# Designing an antibody Fv against an antibiotic biosynthesis monooxygenase

The target, an antibiotic biosynthesis monooxygenase from Alphaproteobacteria: MAEPLKIVARIVAAPGVADRLEAEMKRLVKRTRKEPGCRQYDLHRGTEDPRLFVFVEDWETKAHWEDHMAGDAIRAFTERIGEDMIESGEILQLGQVA

The starting Fv, numbered sequentially along each chain: VH: EVKLVESGGGLVQPGGSLRLACATSGFRITNIHMSWVRQPPGKALEWLGFIAPWWGGGTTEYSASVKGRFTISRDNSQSSLYLQMNTLRAEDSATYYCARSINMISAALGYWGQGTLVTVSA VL: DIVMTQSPSSLAVSAGEKVTMNCKSSQSLLSSRSKDNLLAWYQQKPGQSPKLLIYWGDKRESGVPDRFTGSGSGTDFALTISSVQAEDLAVYYCKQDYSGQTFGGGTKLEIK

Folding the sequences together gives this model.
Amino acid sequence: MAEPLKIVARIVAAPGVADRLEAEMKRLVKRTRKEPGCRQYDLHRGTEDPRLFVFVEDWETKAHWEDHMAGDAIRAFTERIGEDMIESGEILQLGQVA
Amino acid sequence: EVKLVESGGGLVQPGGSLRLACATSGFRITNIHMSWVRQPPGKALEWLGFIAPWWGGGTTEYSASVKGRFTISRDNSQSSLYLQMNTLRAEDSATYYCARSINMISAALGYWGQGTLVTVSA
Amino acid sequence: DIVMTQSPSSLAVSAGEKVTMNCKSSQSLLSSRSKDNLLAWYQQKPGQSPKLLIYWGDKRESGVPDRFTGSGSGTDFALTISSVQAEDLAVYYCKQDYSGQTFGGGTKLEIK
């Protein structure tokens, strides 16, 4: 029996490319919301730091999220942005406790 | 242009320690898997371990041959990868390469440094 | 641990000949998630660092001549050089990326 997985991904755009990165992230959101087990996939941009992006995600199981991370939407996104648009990031894997 | 340059190799006695560095340029080191690979003289390549990119939490993995003795780390602000080698043995004598994967998706090692020679000898 | 076995250990051929070398893994390298075979081929010329030739079993890296072809799936993989040239003198390694990473023992190619 698999448990739901909540994801928070915090990503900082490289200088000068935040608007371009946002456009690509919106394309990723649109595709990801159609994927099996995707319950939530919401993109946010910092109101004080416009280079900050946060994905808030909810997946039916961890296996669904792992399929997503290896899937066509992420691959296409990665190919379009290349290695240079993201300065840094982190992914938090979470279980809801309240 | 992607560039990797290893340094820190040399002669060391058994039981000793050595720290290798890999200076990188042309990419963001947190956005790619970085690996260490060694090759004893006249022998096959041996993968030693990697450090994962930021979406893998910067976690490390090691081959069984070096786990517990070697530590991989990186300094993102210096664009540098490190291999701390402790409790060195004669069989650790090799050319040590740093390498990065070809892109953010595949783990195939697309870029390699020139290597640095480590000799462990009494 | 995934064991990678390469054969033959060495061979010598004349320029222009076709060669095939093999790589066998102790378990399937086909990822059910990505549908890729997580196998790569590397060339190491004397005195040089390794160079990636093929990834995902059959994908040629940029700048690699089309005489190099990767094939196979699952546990059995091959590297074929359709018309060997003098500069192809090297040791060829396969490497799995499925669980950990493991190189094969290499195949040494000599040109007569």

Nothing here is measured in a laboratory: structures and outcomes alike are computed predictions.

## Heavy I105L + light D36E

Heavy Ile105, in CDR-H3, packs against target Arg75, Thr78 and Glu79, while light Asp36, in CDR-L1, forms a salt bridge with target Arg75. Predicted binding after these replacements is about the same, so the starting design remains the reference, the one to beat. Leucine and glutamate keep those contacts, presumably because they preserve hydrophobic bulk and negative charge.

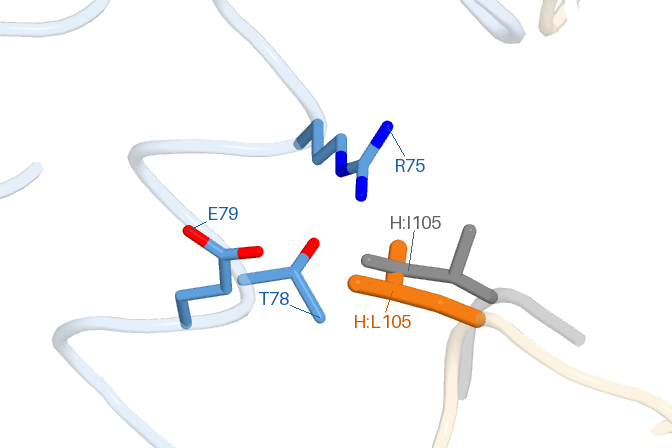
Heavy I105L beside target Arg75, Thr78 and Glu79, with the old side chain gray, the new one orange and target residues blue. Throughout, dashed lines are the polar contacts of just the one model drawn; only those that persist from model to model count as bonds in the text.

## Heavy I105Y + light R33H

Heavy Ile105 lies against target Arg75, Thr78 and Glu79. Light Arg33, in CDR-L1, touches helical target residues Glu66 and Ala70 and forms salt bridges with Glu66 and Asp67. Predicted binding deteriorates sharply versus the reference. Tyr105 retains only Glu79, and heavy Met104 loses target Thr78. His33 hydrogen-bonds to Asp67 but makes neither salt bridge, so lost packing and lost charge may both contribute.

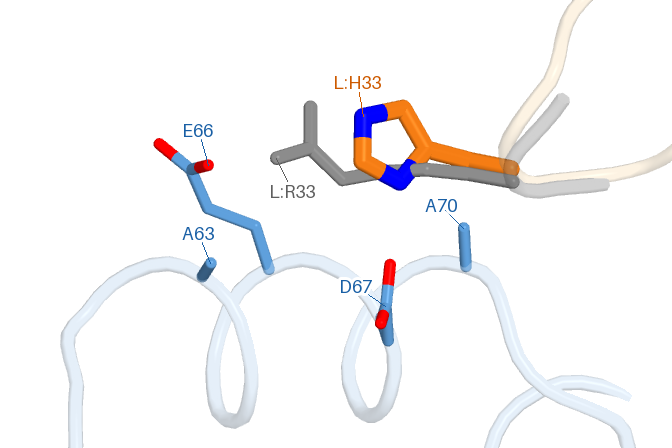
Light R33H with target Ala63, Glu66, Asp67 and Ala70.

## Heavy R100K + light R33K

Heavy Arg100, in CDR-H3, pairs with Glu83 in a target loop, and light Arg33 pairs with target Glu66 and Asp67. The predicted direction for binding is downward. Lys100 keeps its salt bridge, but Lys33 loses Glu66. Charge alone seems insufficient: arginine's broad guanidinium group can span two carboxylates more easily than lysine's single amino group.

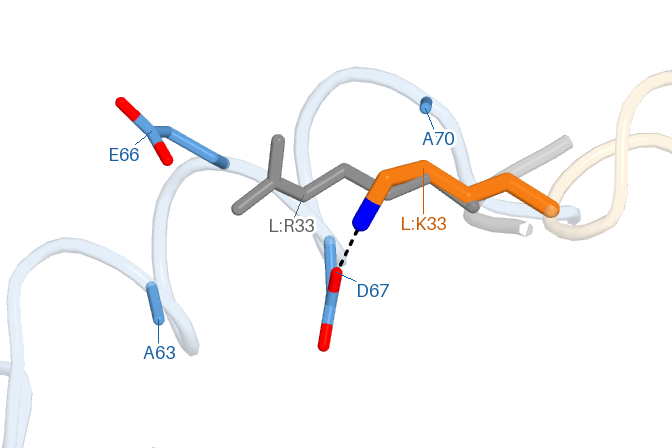
Light R33K with target Ala63, Glu66, Asp67 and Ala70.

## Heavy N31F + heavy N103G

Heavy Asn31, in CDR-H1, hydrogen-bonds to the backbone of target Glu83 and Ile86, while heavy Asn103, in CDR-H3, only grazes Glu83. These replacements push predicted binding steeply downward. Phe31 packs against Ile86 but cannot make the amide's hydrogen bonds, a plausible cause, and Gly103 has no stable contact. Heavy Arg28 gains backbone hydrogen bonds, but heavy Arg100 loses its salt bridge.

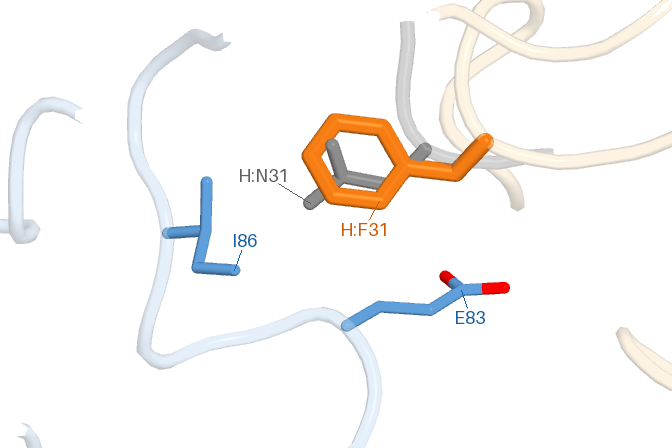
Heavy N31F with target Glu83 and Ile86.

## Heavy W55K + light R33L

Heavy Trp55, in CDR-H2, rests on Ile91 in a target strand, and light Arg33 engages target Glu66 and Asp67. Relative to the reference, this design is predicted to bind far worse. No reliable pose emerges, so new contacts cannot be described. Placing a charge beside a hydrophobic residue and removing one from an acidic patch could both be costly.

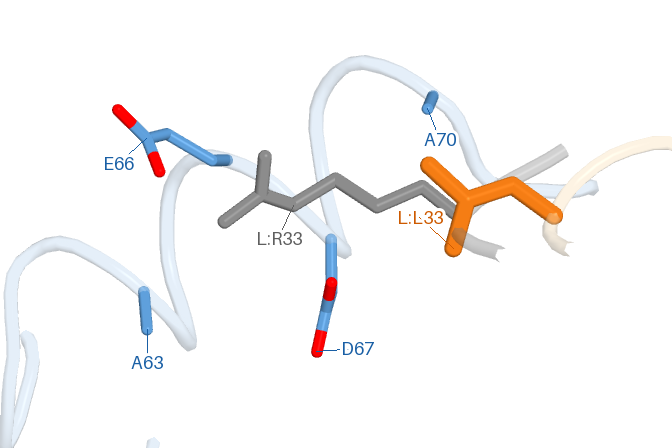
Light R33L with target Ala63, Glu66, Asp67 and Ala70.

## Heavy N31Y + light S34T

Heavy Asn31 bonds to the target backbone at Glu83 and Ile86, while light Ser34, in CDR-L1, brushes target Ala70 and Arg75. Predicted affinity is severely compromised. The model cannot place the Fv with confidence. Both designs with a ring at heavy 31 fare poorly, suggesting a need for the small amide, though neither tests it alone.

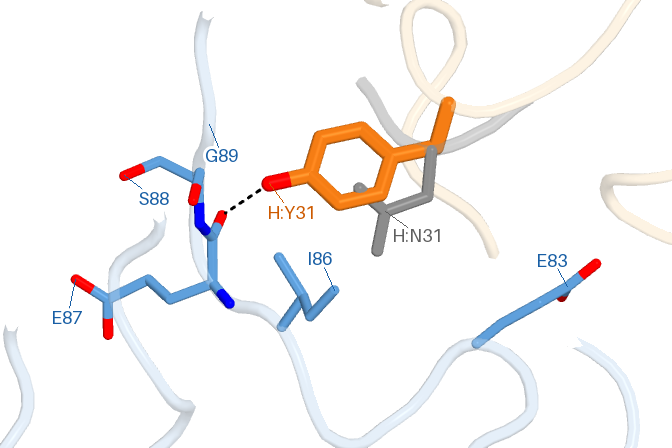
Heavy N31Y with target Glu83, Ile86, Glu87, Ser88 and Gly89.

## Light S34D + light D36N

Light Ser34 sits at the edge of target Ala70 and Arg75, and light Asp36 pairs with Arg75. Binding after these replacements is predicted to be much weaker. Both new residues merely graze Arg75. Moving the negative charge along the loop does not recreate the salt bridge, so its placement appears to matter.

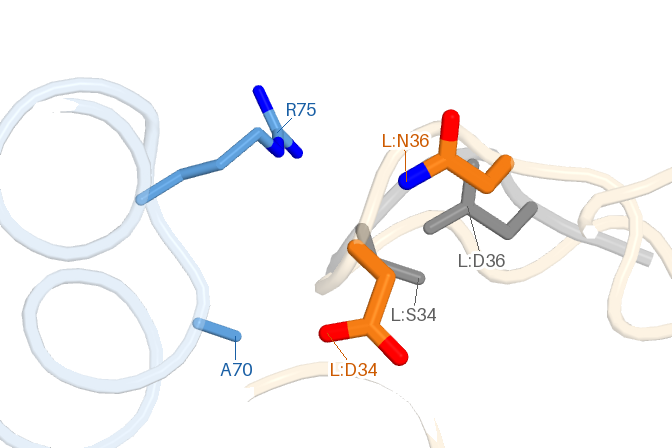
Light S34D + light D36N with target Ala70 and Arg75.

## Heavy I32M + heavy N103G

Heavy Ile32, in CDR-H1, and heavy Asn103 each make marginal contact with target Glu83. Predicted binding holds steady, and the reference stays. Met32 now packs against Glu83 without evident benefit, while Gly103 remains peripheral. Tolerance of glycine here points to Phe31 as the likelier problem in heavy N31F + heavy N103G.

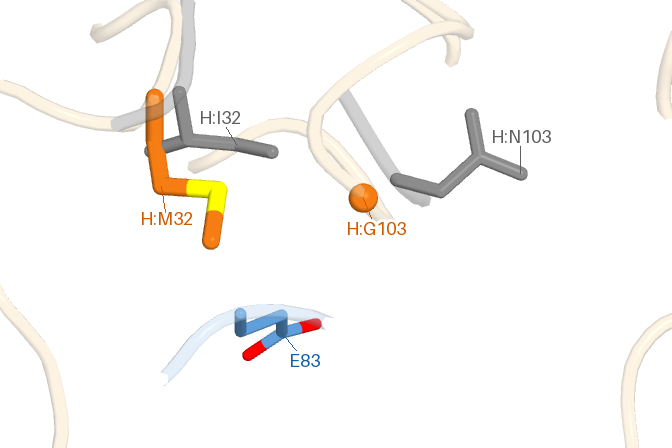
Heavy I32M + heavy N103G with target Glu83.

## Heavy W54N + light R33M

Heavy Trp54, in CDR-H2, covers target Ile11, Ile86, Gly89, Glu90 and Ile91, mostly strand residues. Light Arg33 bridges target Glu66 and Asp67. The predicted trend in binding is sharply downward. The pose becomes uncertain. Asparagine probably cannot cover the largely hydrophobic patch, and methionine has no charge to offer the acids.

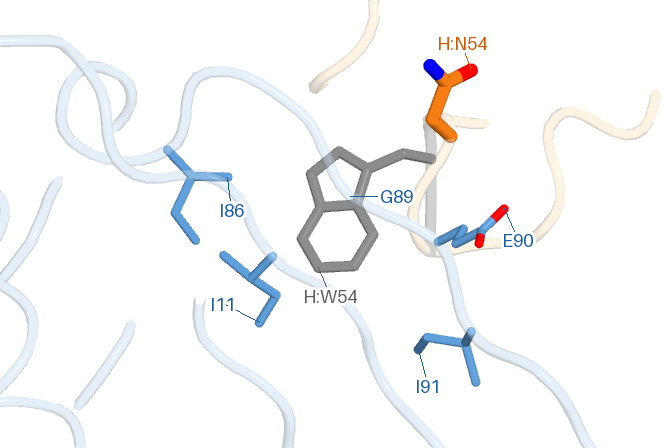
Heavy W54N, laid onto the earlier design's pose, with target Ile11, Ile86, Gly89, Glu90 and Ile91.

## Heavy I32G + light S34P

Heavy Ile32 lightly touches target Glu83, as light Ser34 does target Ala70 and Arg75. Together, the replacements drive predicted binding far downward. Gly32 has no lasting contact, whereas Pro34 packs against target Ala70, Gly71 and Arg75. The contacts do not explain the loss; flexible glycine or rigid proline may disturb its loop.

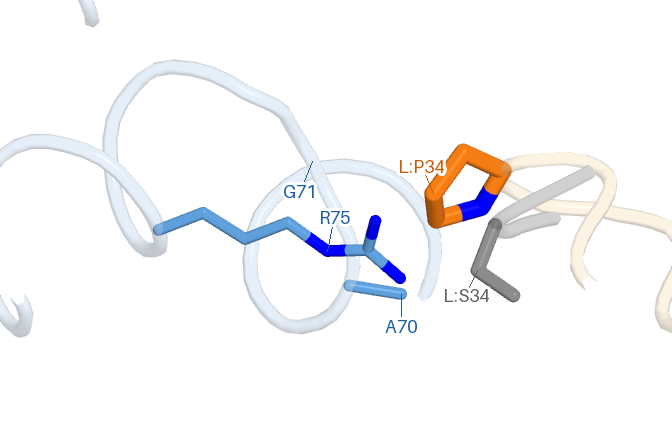
Light S34P with target Ala70, Gly71 and Arg75.

## Heavy R28Y + heavy W55M

Heavy Arg28, in CDR-H1, forms a salt bridge and a backbone hydrogen bond with target Asp84 and touches Glu87. Heavy Trp55 contacts target Ile91. Relative to the reference, this design is predicted to bind better, and it becomes the new reference.

Tyr28 packs against target Ala14, Asp84, Ile86 and Glu87. Met55 reaches the helical target residues Met69, Ile74 and Thr78, although heavy Met104 loses target Glu83. A broad ring and a flexible hydrophobic chain may gain enough packing to outweigh the lost salt bridge, but their contributions cannot be separated.

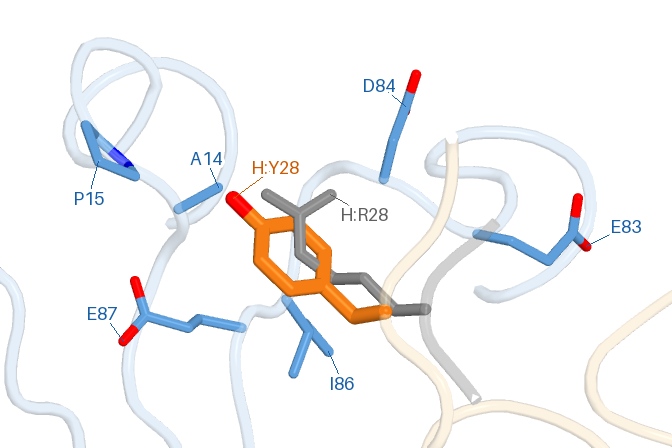
Heavy R28Y with target Ala14, Pro15, Glu83, Asp84, Ile86 and Glu87.

## Light R33H + light D36G

Light Arg33 pairs with target Glu66 and Asp67, and light Asp36 with target Arg75. Predicted affinity is compromised. His33 keeps some packing and hydrogen-bonds to Asp67, Gly36 makes no stable contact, and light Trp56, in CDR-L2, loses Arg75. The loss of CDR-L1's salt bridges is the likely cause.

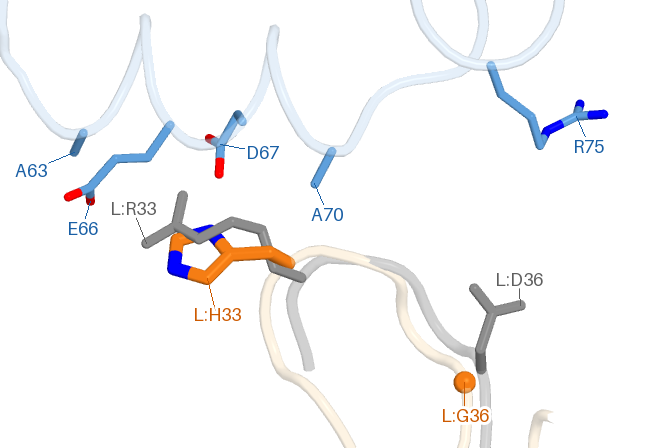
Light R33H + light D36G with target Ala63, Glu66, Asp67, Ala70 and Arg75.

## Heavy R100Y + light S34T

Heavy Arg100 forms a salt bridge with target Glu83, and light Ser34 skims target Ala70 and Arg75. Binding after these replacements is predicted to be weaker. Tyr100 has no steady contact. Thr34 packs against Ala70 and heavy Phe27 against Glu83, apparently too little to offset the missing charge pair.

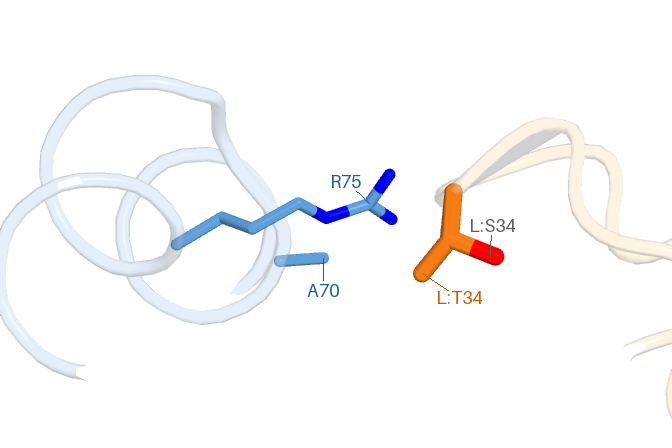
Light S34T with target Ala70 and Arg75.

## Heavy N103I + light D36A

Heavy Asn103 grazes target Glu83, while light Asp36 pairs with target Arg75. Predicted binding deteriorates greatly versus the reference. Ile103 stays marginal, and Ala36 loses hold of the target. Removing the carboxylate is again a likely cost, though isoleucine may add to it.

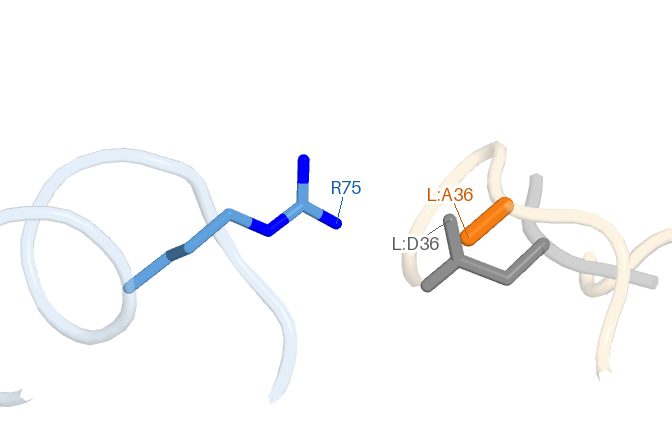
Light D36A with target Arg75.

## Heavy Y28R + heavy N103D

Heavy Tyr28 lies against target Ala14, Asp84, Ile86 and Glu87, and heavy Asn103 borders target Glu83. The predicted direction for binding is steeply downward. Arg28 hydrogen-bonds to the Asp84 backbone without recovering its salt bridge, and Asp103 makes no stable contact. Heavy Met55 loses target Met69 and Ile74, and heavy Met104 loses target Thr78. Reduced packing and repulsion between Asp103 and Glu83 could both contribute.

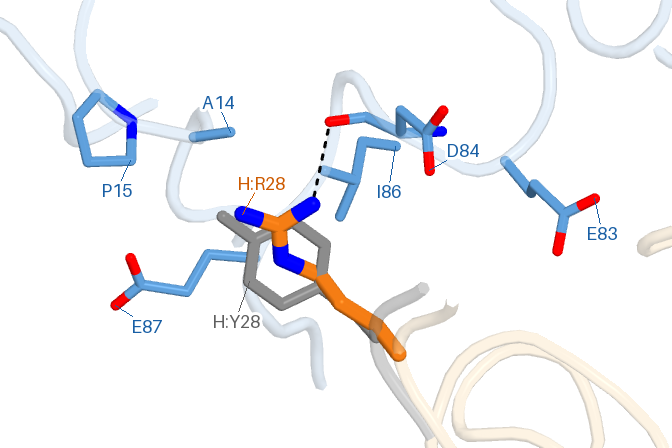
Heavy Y28R with target Ala14, Pro15, Glu83, Asp84, Ile86 and Glu87.

## Heavy I32L + heavy I102V

Heavy Ile32 and heavy Ile102, the latter in CDR-H3, both make only glancing contact with target Glu83. These replacements push predicted binding upward, and the design becomes the reference. Leu32 packs against Glu83 and Val102 stays peripheral, while heavy Arg100 loses its salt bridge and heavy Ile105 loses target Arg75. Met32 also packed against Glu83 without a gain, so the contacts leave this result unexplained; subtler loop fitting may be involved.

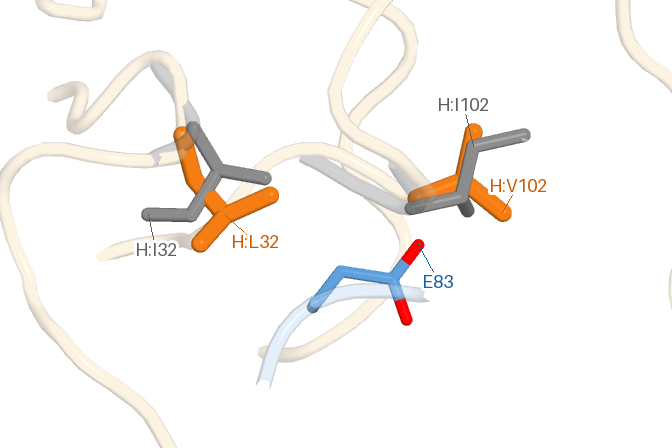
Heavy I32L + heavy I102V with target Glu83.

## Light R33Y + light D36I

Light Arg33 pairs with target Glu66 and Asp67 and now hydrogen-bonds to the backbone of target Ala63. Light Asp36 pairs with target Arg75. Relative to the reference, this design is predicted to bind worse. Tyr33 packs against target Asp67 and Ala70, and Ile36 against Arg75, while heavy framework Asn76 loses its hydrogen bond to the target Glu87 backbone. Packing appears to substitute poorly for charge pairing here.

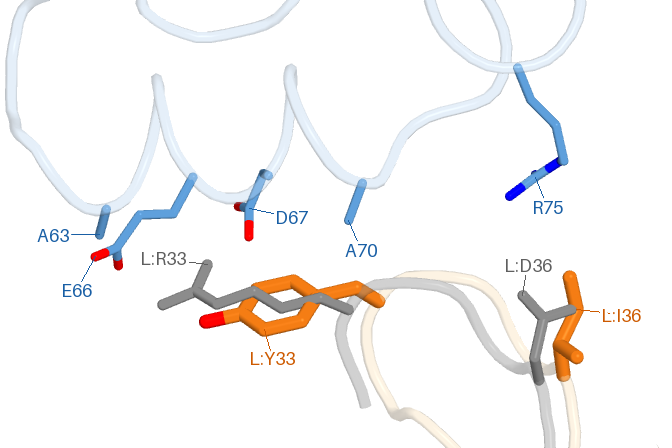
Light R33Y + light D36I with target Ala63, Glu66, Asp67, Ala70 and Arg75.

## The resulting design

The best design carries heavy R28Y + I32L + W55M + I102V and an unchanged light chain. It is predicted to bind far better than the start, with a confidently modelled interface.

Its sequence: VH: EVKLVESGGGLVQPGGSLRLACATSGFYITNLHMSWVRQPPGKALEWLGFIAPWMGGGTTEYSASVKGRFTISRDNSQSSLYLQMNTLRAEDSATYYCARSVNMISAALGYWGQGTLVTVSA VL: DIVMTQSPSSLAVSAGEKVTMNCKSSQSLLSSRSKDNLLAWYQQKPGQSPKLLIYWGDKRESGVPDRFTGSGSGTDFALTISSVQAEDLAVYYCKQDYSGQTFGGGTKLEIK

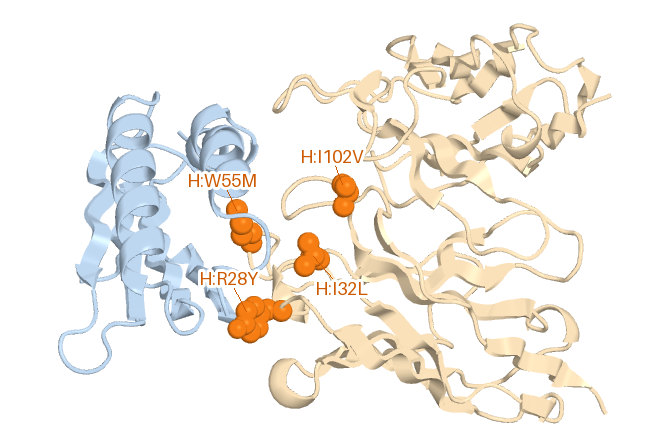
The whole final complex, with the target pale blue, the Fv pale orange and side chains that differ from the start as orange spheres.

## What this target wants from a binder

On the light chain, the predictions favor complementary charges: arginine at 33 for target Glu66 and Asp67, and an acid at 36 for target Arg75, which light Trp56 also packs against.

On the heavy chain, they favor packing. Trp54 covers the patch around target Ile11, Ile86 and Ile91, Tyr28 lies by Ala14 and Ile86, and Leu32 meets Glu83. Met55 reaches target Met69 and Thr78, with Met104 and an aliphatic residue at 105 also against Thr78. Heavy Asn31 and Asn76 supply hydrogen bonds to the target backbone.

Because every replacement is tested in a pair, the cautions are inferences. The predictions argue against replacing light Arg33, even with lysine, neutralizing light 36, or putting proline at light 34. On the heavy chain, they disfavor rings at 31, 100 or 105, glycine at 32, a small polar residue at 54, lysine at 55 and an acid at 103.